# Minibinder design against ribosomal protein bL21m

The target was large ribosomal subunit protein bL21m from Piptocephalidaceae, or possibly one domain of it.

Target sequence: MSSSSSSLPADIQEAAQLLREQKNHYAVIEIMGRSFLVTKNDIVVVDHLRHAQVGDILEFDRIREIGSMDYTLYGKPVVDPRMVRVRATVIEEPKSSEIIKIKFKKRKNYHRRLRYRHHYTLLRISEVEMLPAN

Starting minibinder, 80 residues: QRRRRRRIREVEELAEREAERLIEELKSLGVKEVRLEDIFIFEGNEGGRSRFRVIIILYVRDKGKSSPLVFVFTVDPDVQ

The two are predicted to dock like this:
Amino acid sequence: MSSSSSSLPADIQEAAQLLREQKNHYAVIEIMGRSFLVTKNDIVVVDHLRHAQVGDILEFDRIREIGSMDYTLYGKPVVDPRMVRVRATVIEEPKSSEIIKIKFKKRKNYHRRLRYRHHYTLLRISEVEMLPAN
Amino acid sequence: QRRRRRRIREVEELAEREAERLIEELKSLGVKEVRLEDIFIFEGNEGGRSRFRVIIILYVRDKGKSSPLVFVFTVDPDVQ
């Protein structure tokens, strides 16, 4: 990698070309330890991403596989990022209904209310594609 | 999809064992610095039958010069 750019073995480049010539692609991406099978325009719900805002474009670096009708390339553990691109747009950051947990003990000083809501990020998959050889 | 997931898992395990075997064989032949660099698994369907091409890349350093050593083999899903 550091010595020469795009020096993937010929066998890998040949396989990538077969997959690139396919019309529609899917990917299995990994986000915060969970796997998602995605195609273009899918919506994915994940735990809230603290460093992302609505409108941001995210590019995923952990893609476990990318495939098509006839061909699939599997990573071990992930596909070489030089070969694949999966991007998504942050479209919404919803919160669940408020959950109130009340700790009720015999002593009144333990009468505490815990209030929380689960916070999510919704992602619209905008690109699932094989990158060109150069 | 459940059967496909089981088959790819078997191919991944085979690829890992082959990588380990290749590394051990090279070490027994006197290669001192060899390790697994990467494994690529490519699945194709031909006539409704899946075939896997496994590409193992080893890092080998000999006399201060490093280079990849590439092994390619095909796995038929119903054959070991």

The site combined an exposed strand edge, around target D70 to K76, with a neighbouring helix bearing target D11, I12, E14 and A15. The binder's first strand paired with that edge through the backbones of I41, E43 and N45. On one face, binder F40 and F42 pointed toward the target helix. On the other, the binder's helix covered target Y74 and K76.

All structures, gains, losses and ties described here were computed estimates, not measurements. Each mutant was made from, and compared with, the best design so far, called the parent. Changes always refer to binder positions.

## Mutant 1

R to L at position 5, E to N at 16, G to A at 44 and V to R at 70 had a negative predicted binding outlook.

No reliable pose emerged. In the parent, binder E16 formed a salt bridge with target K76, and binder V70 rested on target P9. Removing the acid and putting a charge beside the proline could both have hurt.

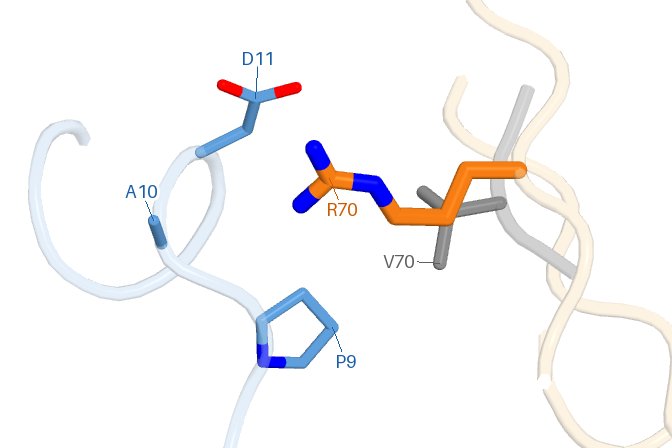
V to R at position 70 near target P9, A10 and D11, with the old side chain gray, the new one orange and target residues blue. Throughout, dashed lines are the polar contacts of just the one model drawn; the description keeps to bonds found in a majority of the models.

## Mutant 2

For binding, R to W at position 5, E to H at 16, F to Y at 42 and R to M at 53 were predicted to be very harmful.

The mutant could not be placed with confidence. It gave up the charges that had paired with target K76 and E14. It also added a hydroxyl where binder F42 had met target A15, L18, Y71 and L73, a largely nonpolar patch where burying one may be costly.

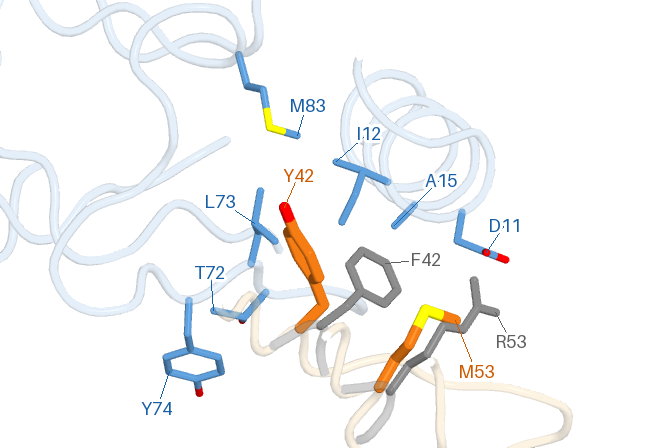
F to Y at position 42 and R to M at 53, overlaid on the parent's pose near target D11, I12, A15 and L73.

## Mutant 3

With F to L at position 42 and N to R at 45, modelled binding was much stronger than the parent's.

Binder L42 kept the contacts with target A15, Y71 and L73, though not L18. Binder R45 retained the backbone pairing with target D70, lay against D70 and Y71, and added hydrogen bonds to target T72 and the backbones of S68, M69 and Y71. Arginine's reach and multiple donors suit such a loop and plausibly explained much of the gain, although neither change was tested alone. This mutant became the parent.

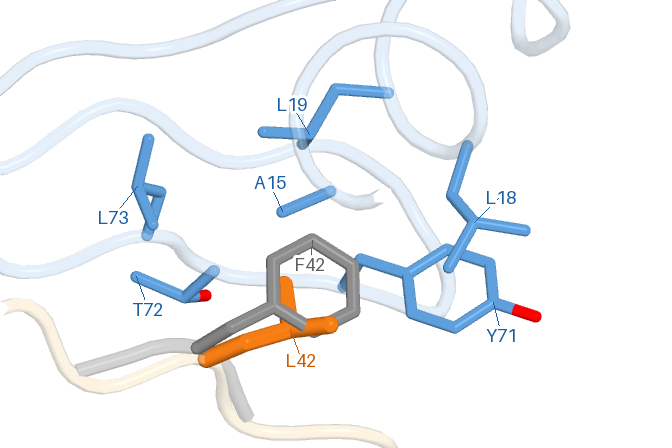
F to L at position 42 among target A15, L18, Y71 and L73.

## Mutant 4

Set against the parent, the mutant with I to M at position 8, E to Q at 43, G to P at 44 and Y to W at 59 was far inferior in predicted binding.

Its placement was uncertain. Binder I8 and E43 had both engaged target Y74. Proline, inserted between the paired backbones of binder residues 43 and 45, may also have distorted the strand.

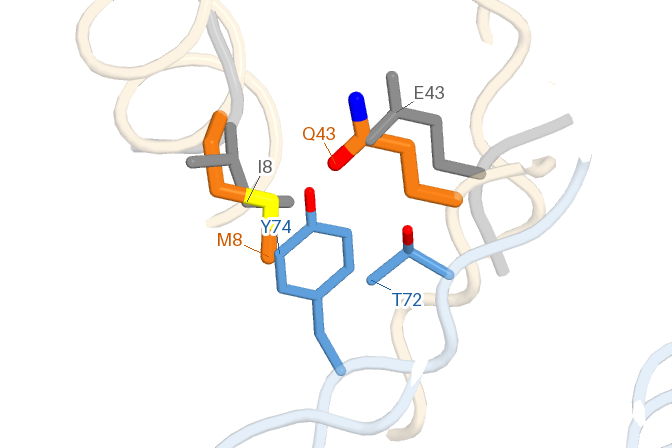
E to Q at position 43 and I to M at 8, overlaid on the parent's pose beside target T72 and Y74.

## Mutant 5

I to W at position 8, R to S at 45, I to W at 55 and I to Y at 57 had a strongly negative computed binding outlook.

There was no dependable pose to inspect. Serine was probably too short to reproduce binder R45's hydrogen bonds. The aromatic rings may have crowded target Y74, D11, I12 and P9, where the isoleucines had fitted.

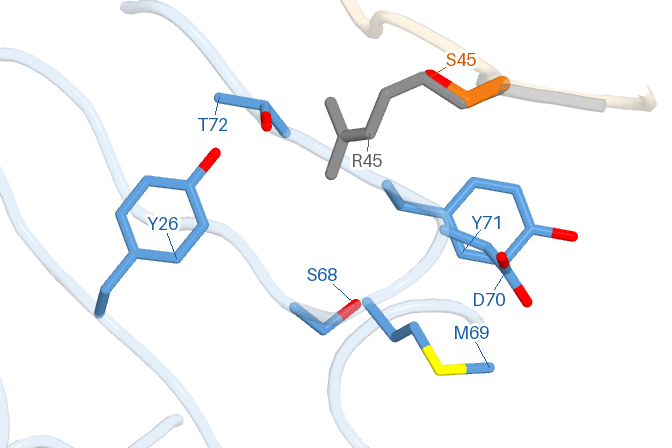
R to S at position 45, overlaid on the parent's pose beside target S68 to T72.

## Mutant 6

R to T at position 4, E to K at 16, E to K at 43 and R to L at 45 were together harmful to predicted binding.

Binder T4 lost arginine's links to target Y26, E65 and Y74. Binder K16 lost the salt bridge to target K76, although binder E12 formed one instead. Binder K43 leaned on target Y74 without hydrogen bonding to it, and binder L45 held only target D70. Backbone pairing survived, suggesting that the cost lay in the lost polar side-chain contacts.

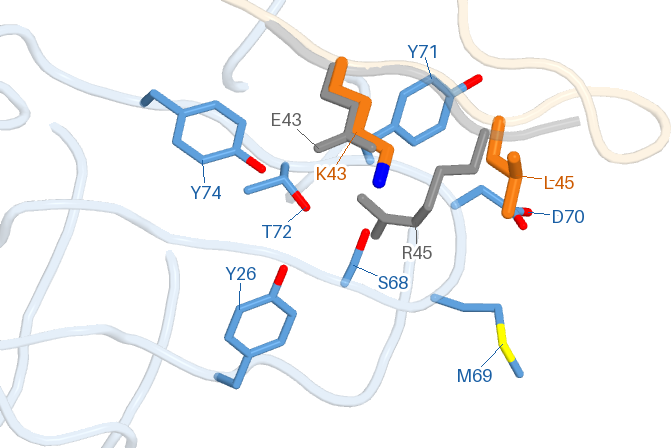
R to L at position 45 and E to K at 43 near target D70, Y71, T72 and Y74.

## Mutant 7

With F to Y at position 40, G to V at 44, E to K at 46 and R to K at 53, computed binding was much stronger than the parent's.

Binder Y40 still touched target I12 and L73, reached G75, V79 and M83, and hydrogen bonded to the backbone of target D80. Tyrosine seemed to suit a nonpolar pocket with a polar partner at its rim. Binder V44 settled against target Y71, which glycine had only grazed. Binder K53 paired with target D11 in place of E14, while position 46 remained without a lasting contact. Their separate contributions were unresolved, and all four changes were carried forward.

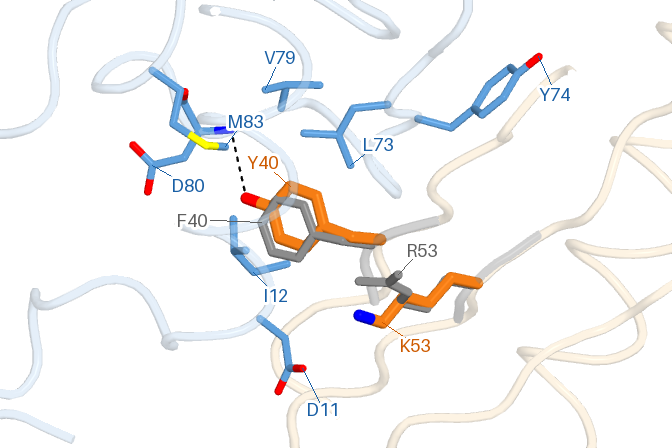
F to Y at position 40 and R to K at 53 near target D11, I12, V79, D80 and M83.

## Mutant 8

Compared with the parent, the mutant with I to L at position 8, D to Y at 38, L to Y at 42 and K to R at 53 was far inferior in modelled binding.

Binder L8 and R53 kept their target partners, Y74 and D11, and binder Y38 rested on target P77. Binder Y42 traded target L73 for Y71. Meanwhile, binder Y40 lost target V79 and M83, and binder I55 lost target D11. The added bulk may have shifted the binder's sheet.

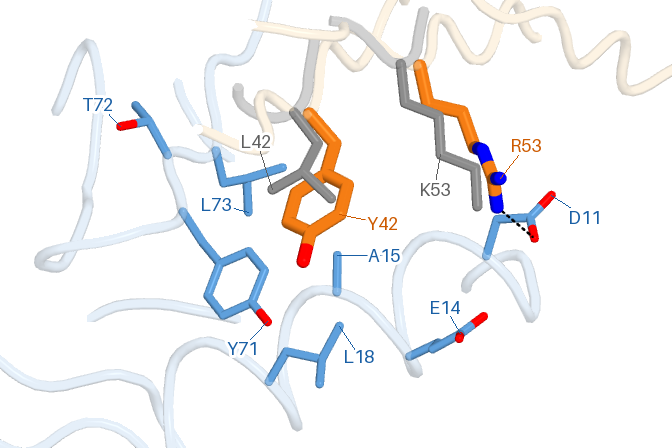
L to Y at position 42 and K to R at 53 near target D11, A15, Y71 and L73.

## Mutant 9

I to A at position 8, I to N at 39, E to I at 43 and P to G at 68 had a strongly negative predicted binding outlook.

No convincing complex resulted. Binder I8 and I39 had covered target Y74 and K76, and smaller or polar replacements probably thinned that cover. Isoleucine also could not supply binder E43's side-chain hydrogen bond to target Y74.

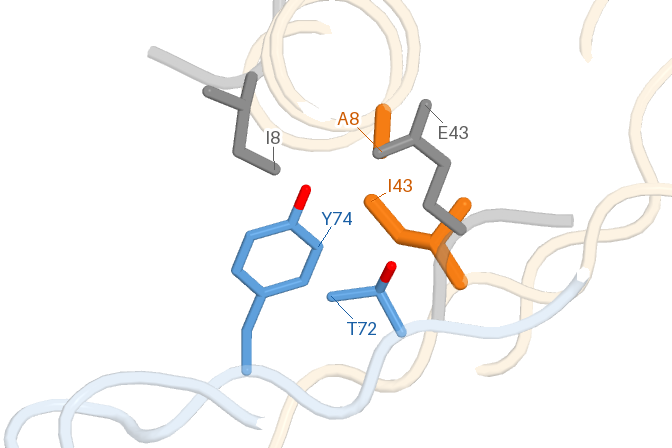
E to I at position 43 and I to A at 8 beside target T72 and Y74.

## Mutant 10

For binding, R to Q at position 5, I to T at 39, E to R at 43 and K to L at 53 were computed to be very harmful.

The pose was unresolved. In the parent, binder R5 and K53 formed salt bridges with target E65 and D11, respectively. Losing both while reversing the charge beside target Y74 and shortening the side chain on target K76 may have been too much together.

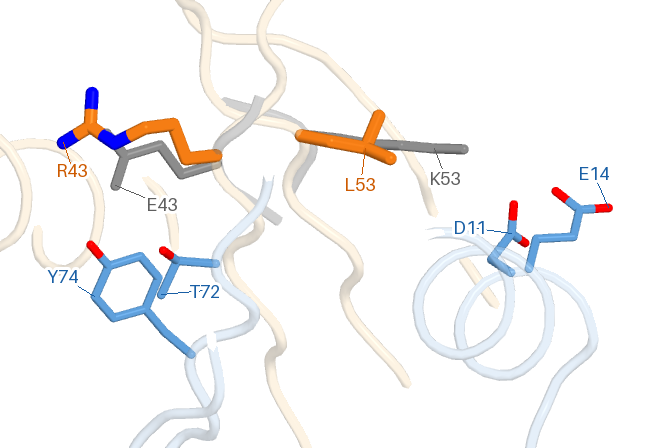
E to R at position 43 and K to L at 53, overlaid on the parent's pose near target D11, E14, T72 and Y74.

## Mutant 11

With R to M at position 4, I to L at 41, R to F at 45 and V to L at 70, predicted binding was weaker than the parent's.

Binder M4 let go of target Y26, E65 and Y74, and binder F45 kept only the backbone bond to target D70. Binder L41 preserved its contacts. Binder L70 added target D11, while binder I57 slipped off target P9. The missing arginines seemed the likeliest cause, as in mutant 6.

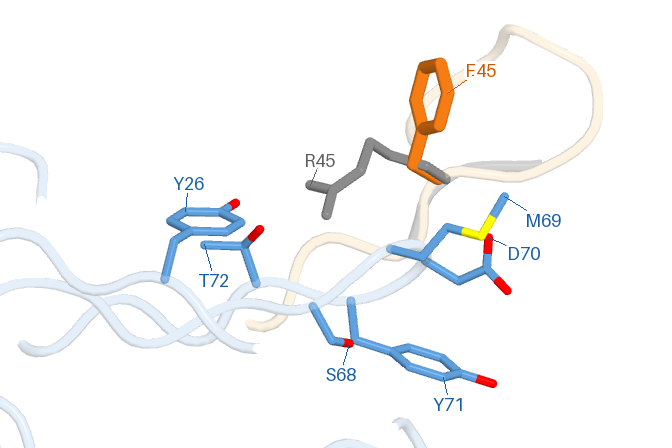
R to F at position 45 near target Y26 and S68 to T72.

## Mutant 12

Set against the parent, the mutant with R to K at position 5, I to V at 8, I to F at 41 and V to L at 72 was inferior in computed binding.

Binder K5 lost the salt bridge to target E65. Binder V8 and F41 still met target Y74, and binder L72 still met target D11. These largely preserved contacts did not clearly explain the decline.

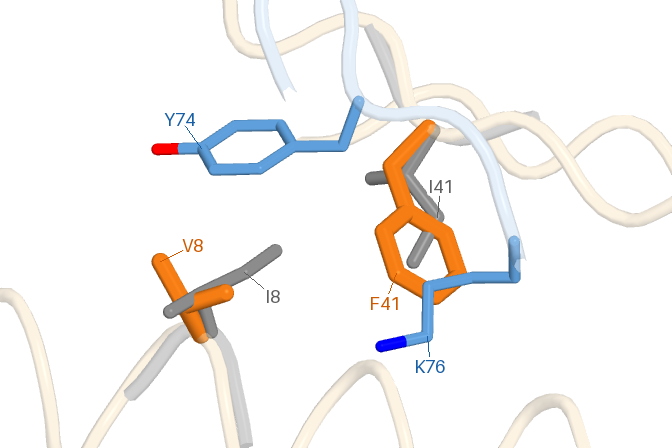
I to F at position 41 and I to V at 8 beside target Y74 and K76.

## Mutant 13

E to F at position 12, E to Q at 37, D to S at 38 and P to L at 68 had a positive predicted binding outlook.

Binder F12 exchanged a salt bridge with target K76 for packing against both Y74 and K76, while binder I39 stopped packing against that lysine. A phenyl ring can cover a tyrosine and a lysine's hydrocarbon stem, which may explain the gain. Binder Q37 and S38 only brushed target K76 and P77, and binder L68 lost proline's contact with target M1. No change was isolated, and all passed into the new parent.

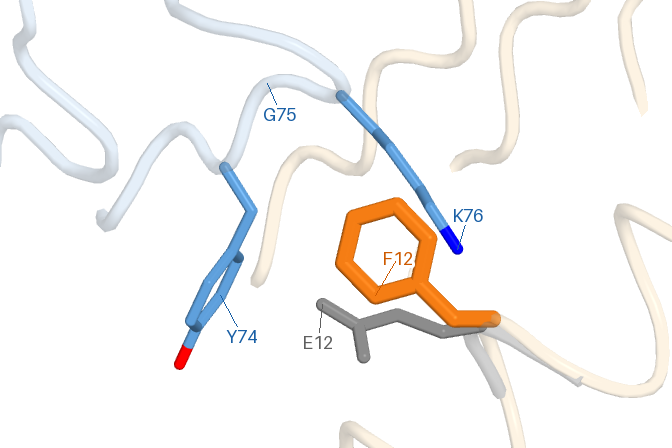
E to F at position 12 beside target Y74, G75 and K76.

## Mutant 14

I to V at position 8, Y to L at 40, L to Y at 42 and I to V at 55 were together very harmful to modelled binding.

Binder L40 merely skimmed the pocket and lost the hydrogen bond to target D80. Binder Y42 spread onto target I12, A16 and L73 but left Y71. Binder V55 lost target D11, binder K53 lost target E14, and binder I57 and V70 left target P9. An underfilled pocket beside an oversized ring may have displaced the sheet.

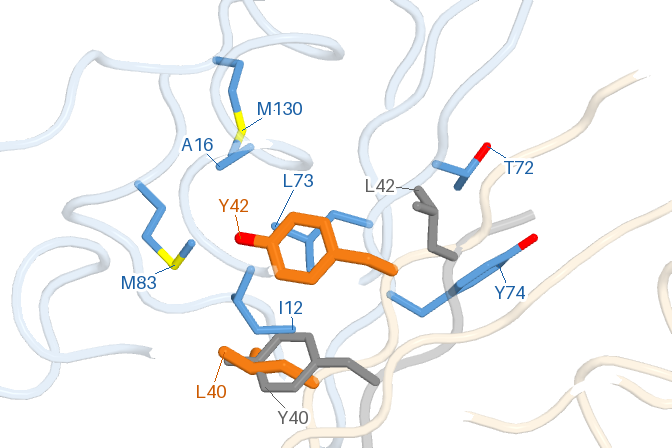
Y to L at position 40 and L to Y at 42 near target I12, A16, L73 and M83.

## Mutant 15

With R to M at position 5 and I to L at 41, predicted binding was on par with the parent's.

Binder L41 kept both the backbone bond and the packing with target Y74. Binder M5 lost the salt bridge to target E65, while binder I57 gained target I12. That bridge therefore appeared dispensable. The parent was retained.

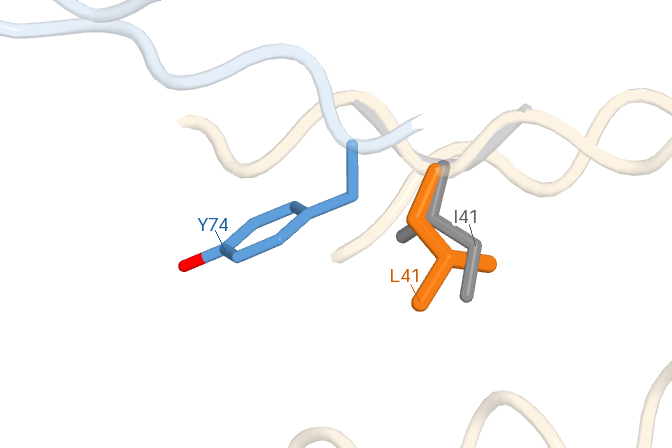
I to L at position 41 beside target Y74.

## Mutant 16

Compared with the parent, the mutant with R to M at position 5 and L to P at 42 was inferior in predicted binding.

Binder M5 had been tolerated in mutant 15, so proline was the likelier cause. Binder P42 touched target A15 and L73 but not Y71. Despite some new contacts elsewhere, binder Y40 lost target G75 and M83, and binder K53 lost target E14. Proline's constrained backbone may have bent the strand.

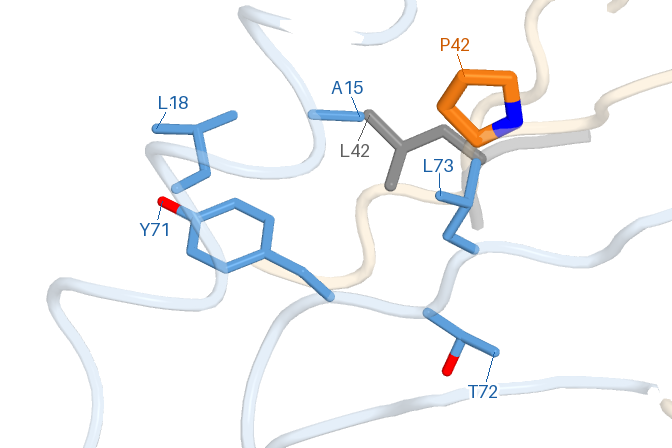
L to P at position 42 among target A15, L18, Y71 and L73.

## Mutant 17

I to K at position 8, Y to T at 40, I to E at 41 and V to F at 70 had a strongly negative computed binding outlook.

No trustworthy pose was found. Charges replaced both isoleucines on target Y74, threonine probably underfilled binder Y40's pocket, and phenylalanine may have crowded target P9.

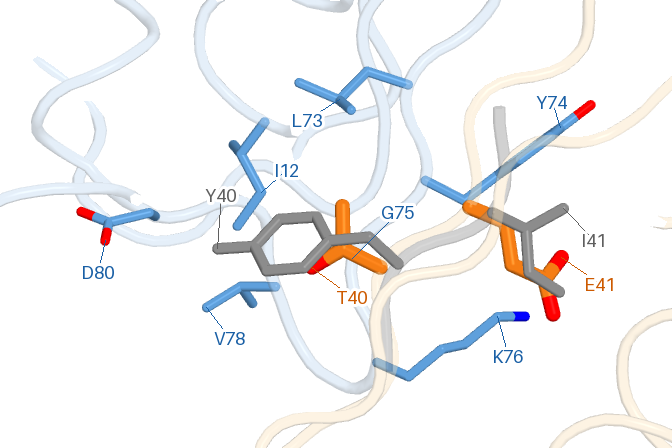
Y to T at position 40 and I to E at 41 near target I12, L73, Y74 and D80.

## Final design

The best design was mutant 13, which combined its own changes with those of mutants 3 and 7. It was predicted to bind far better than the start, with a confidently modelled interface.

Final sequence: QRRRRRRIREVFELAEREAERLIEELKSLGVKEVRLQSIYILEVRKGGRSRFKVIIILYVRDKGKSSLLVFVFTVDPDVQ

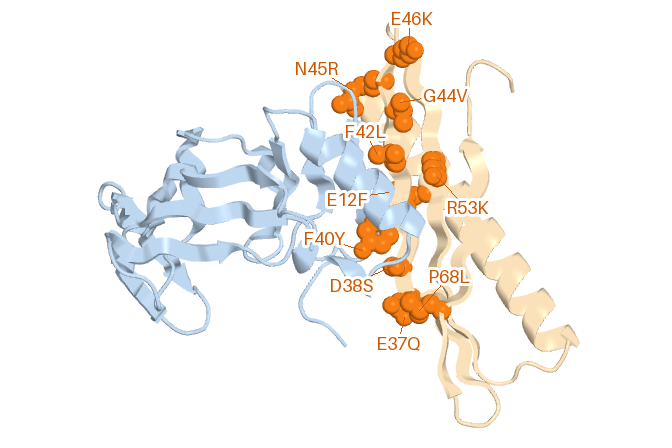
The final complex, with the target pale blue, the binder pale orange and side chains that differ from the start as orange spheres.

## What this target wants from a binder

The predictions favored a binder strand whose backbone at positions 39, 41, 43 and 45 paired with target K76, Y74, T72 and D70. Along it, they favored tyrosine at 40 for the pocket by target V79 and M83, leucine at 42 and valine at 44 against target Y71, and arginine at 45 for the loop around target M69.

Around target Y74 and K76, the preferred binder residues were aliphatic at 8 and 41, phenylalanine at 12, and glutamate at 16 and 43. Across the binder's sheet, lysine at 53 met target D11 and E14, while isoleucines at 55 and 57 and valines at 70 and 72 covered target P9, D11 and I12.

Most changes came in groups, so individual preferences remain inferences. The predictions disfavored designs with proline in the pairing strand, tyrosine at 42, smaller residues at 40, charges at 8 and 41, or no arginine at 45.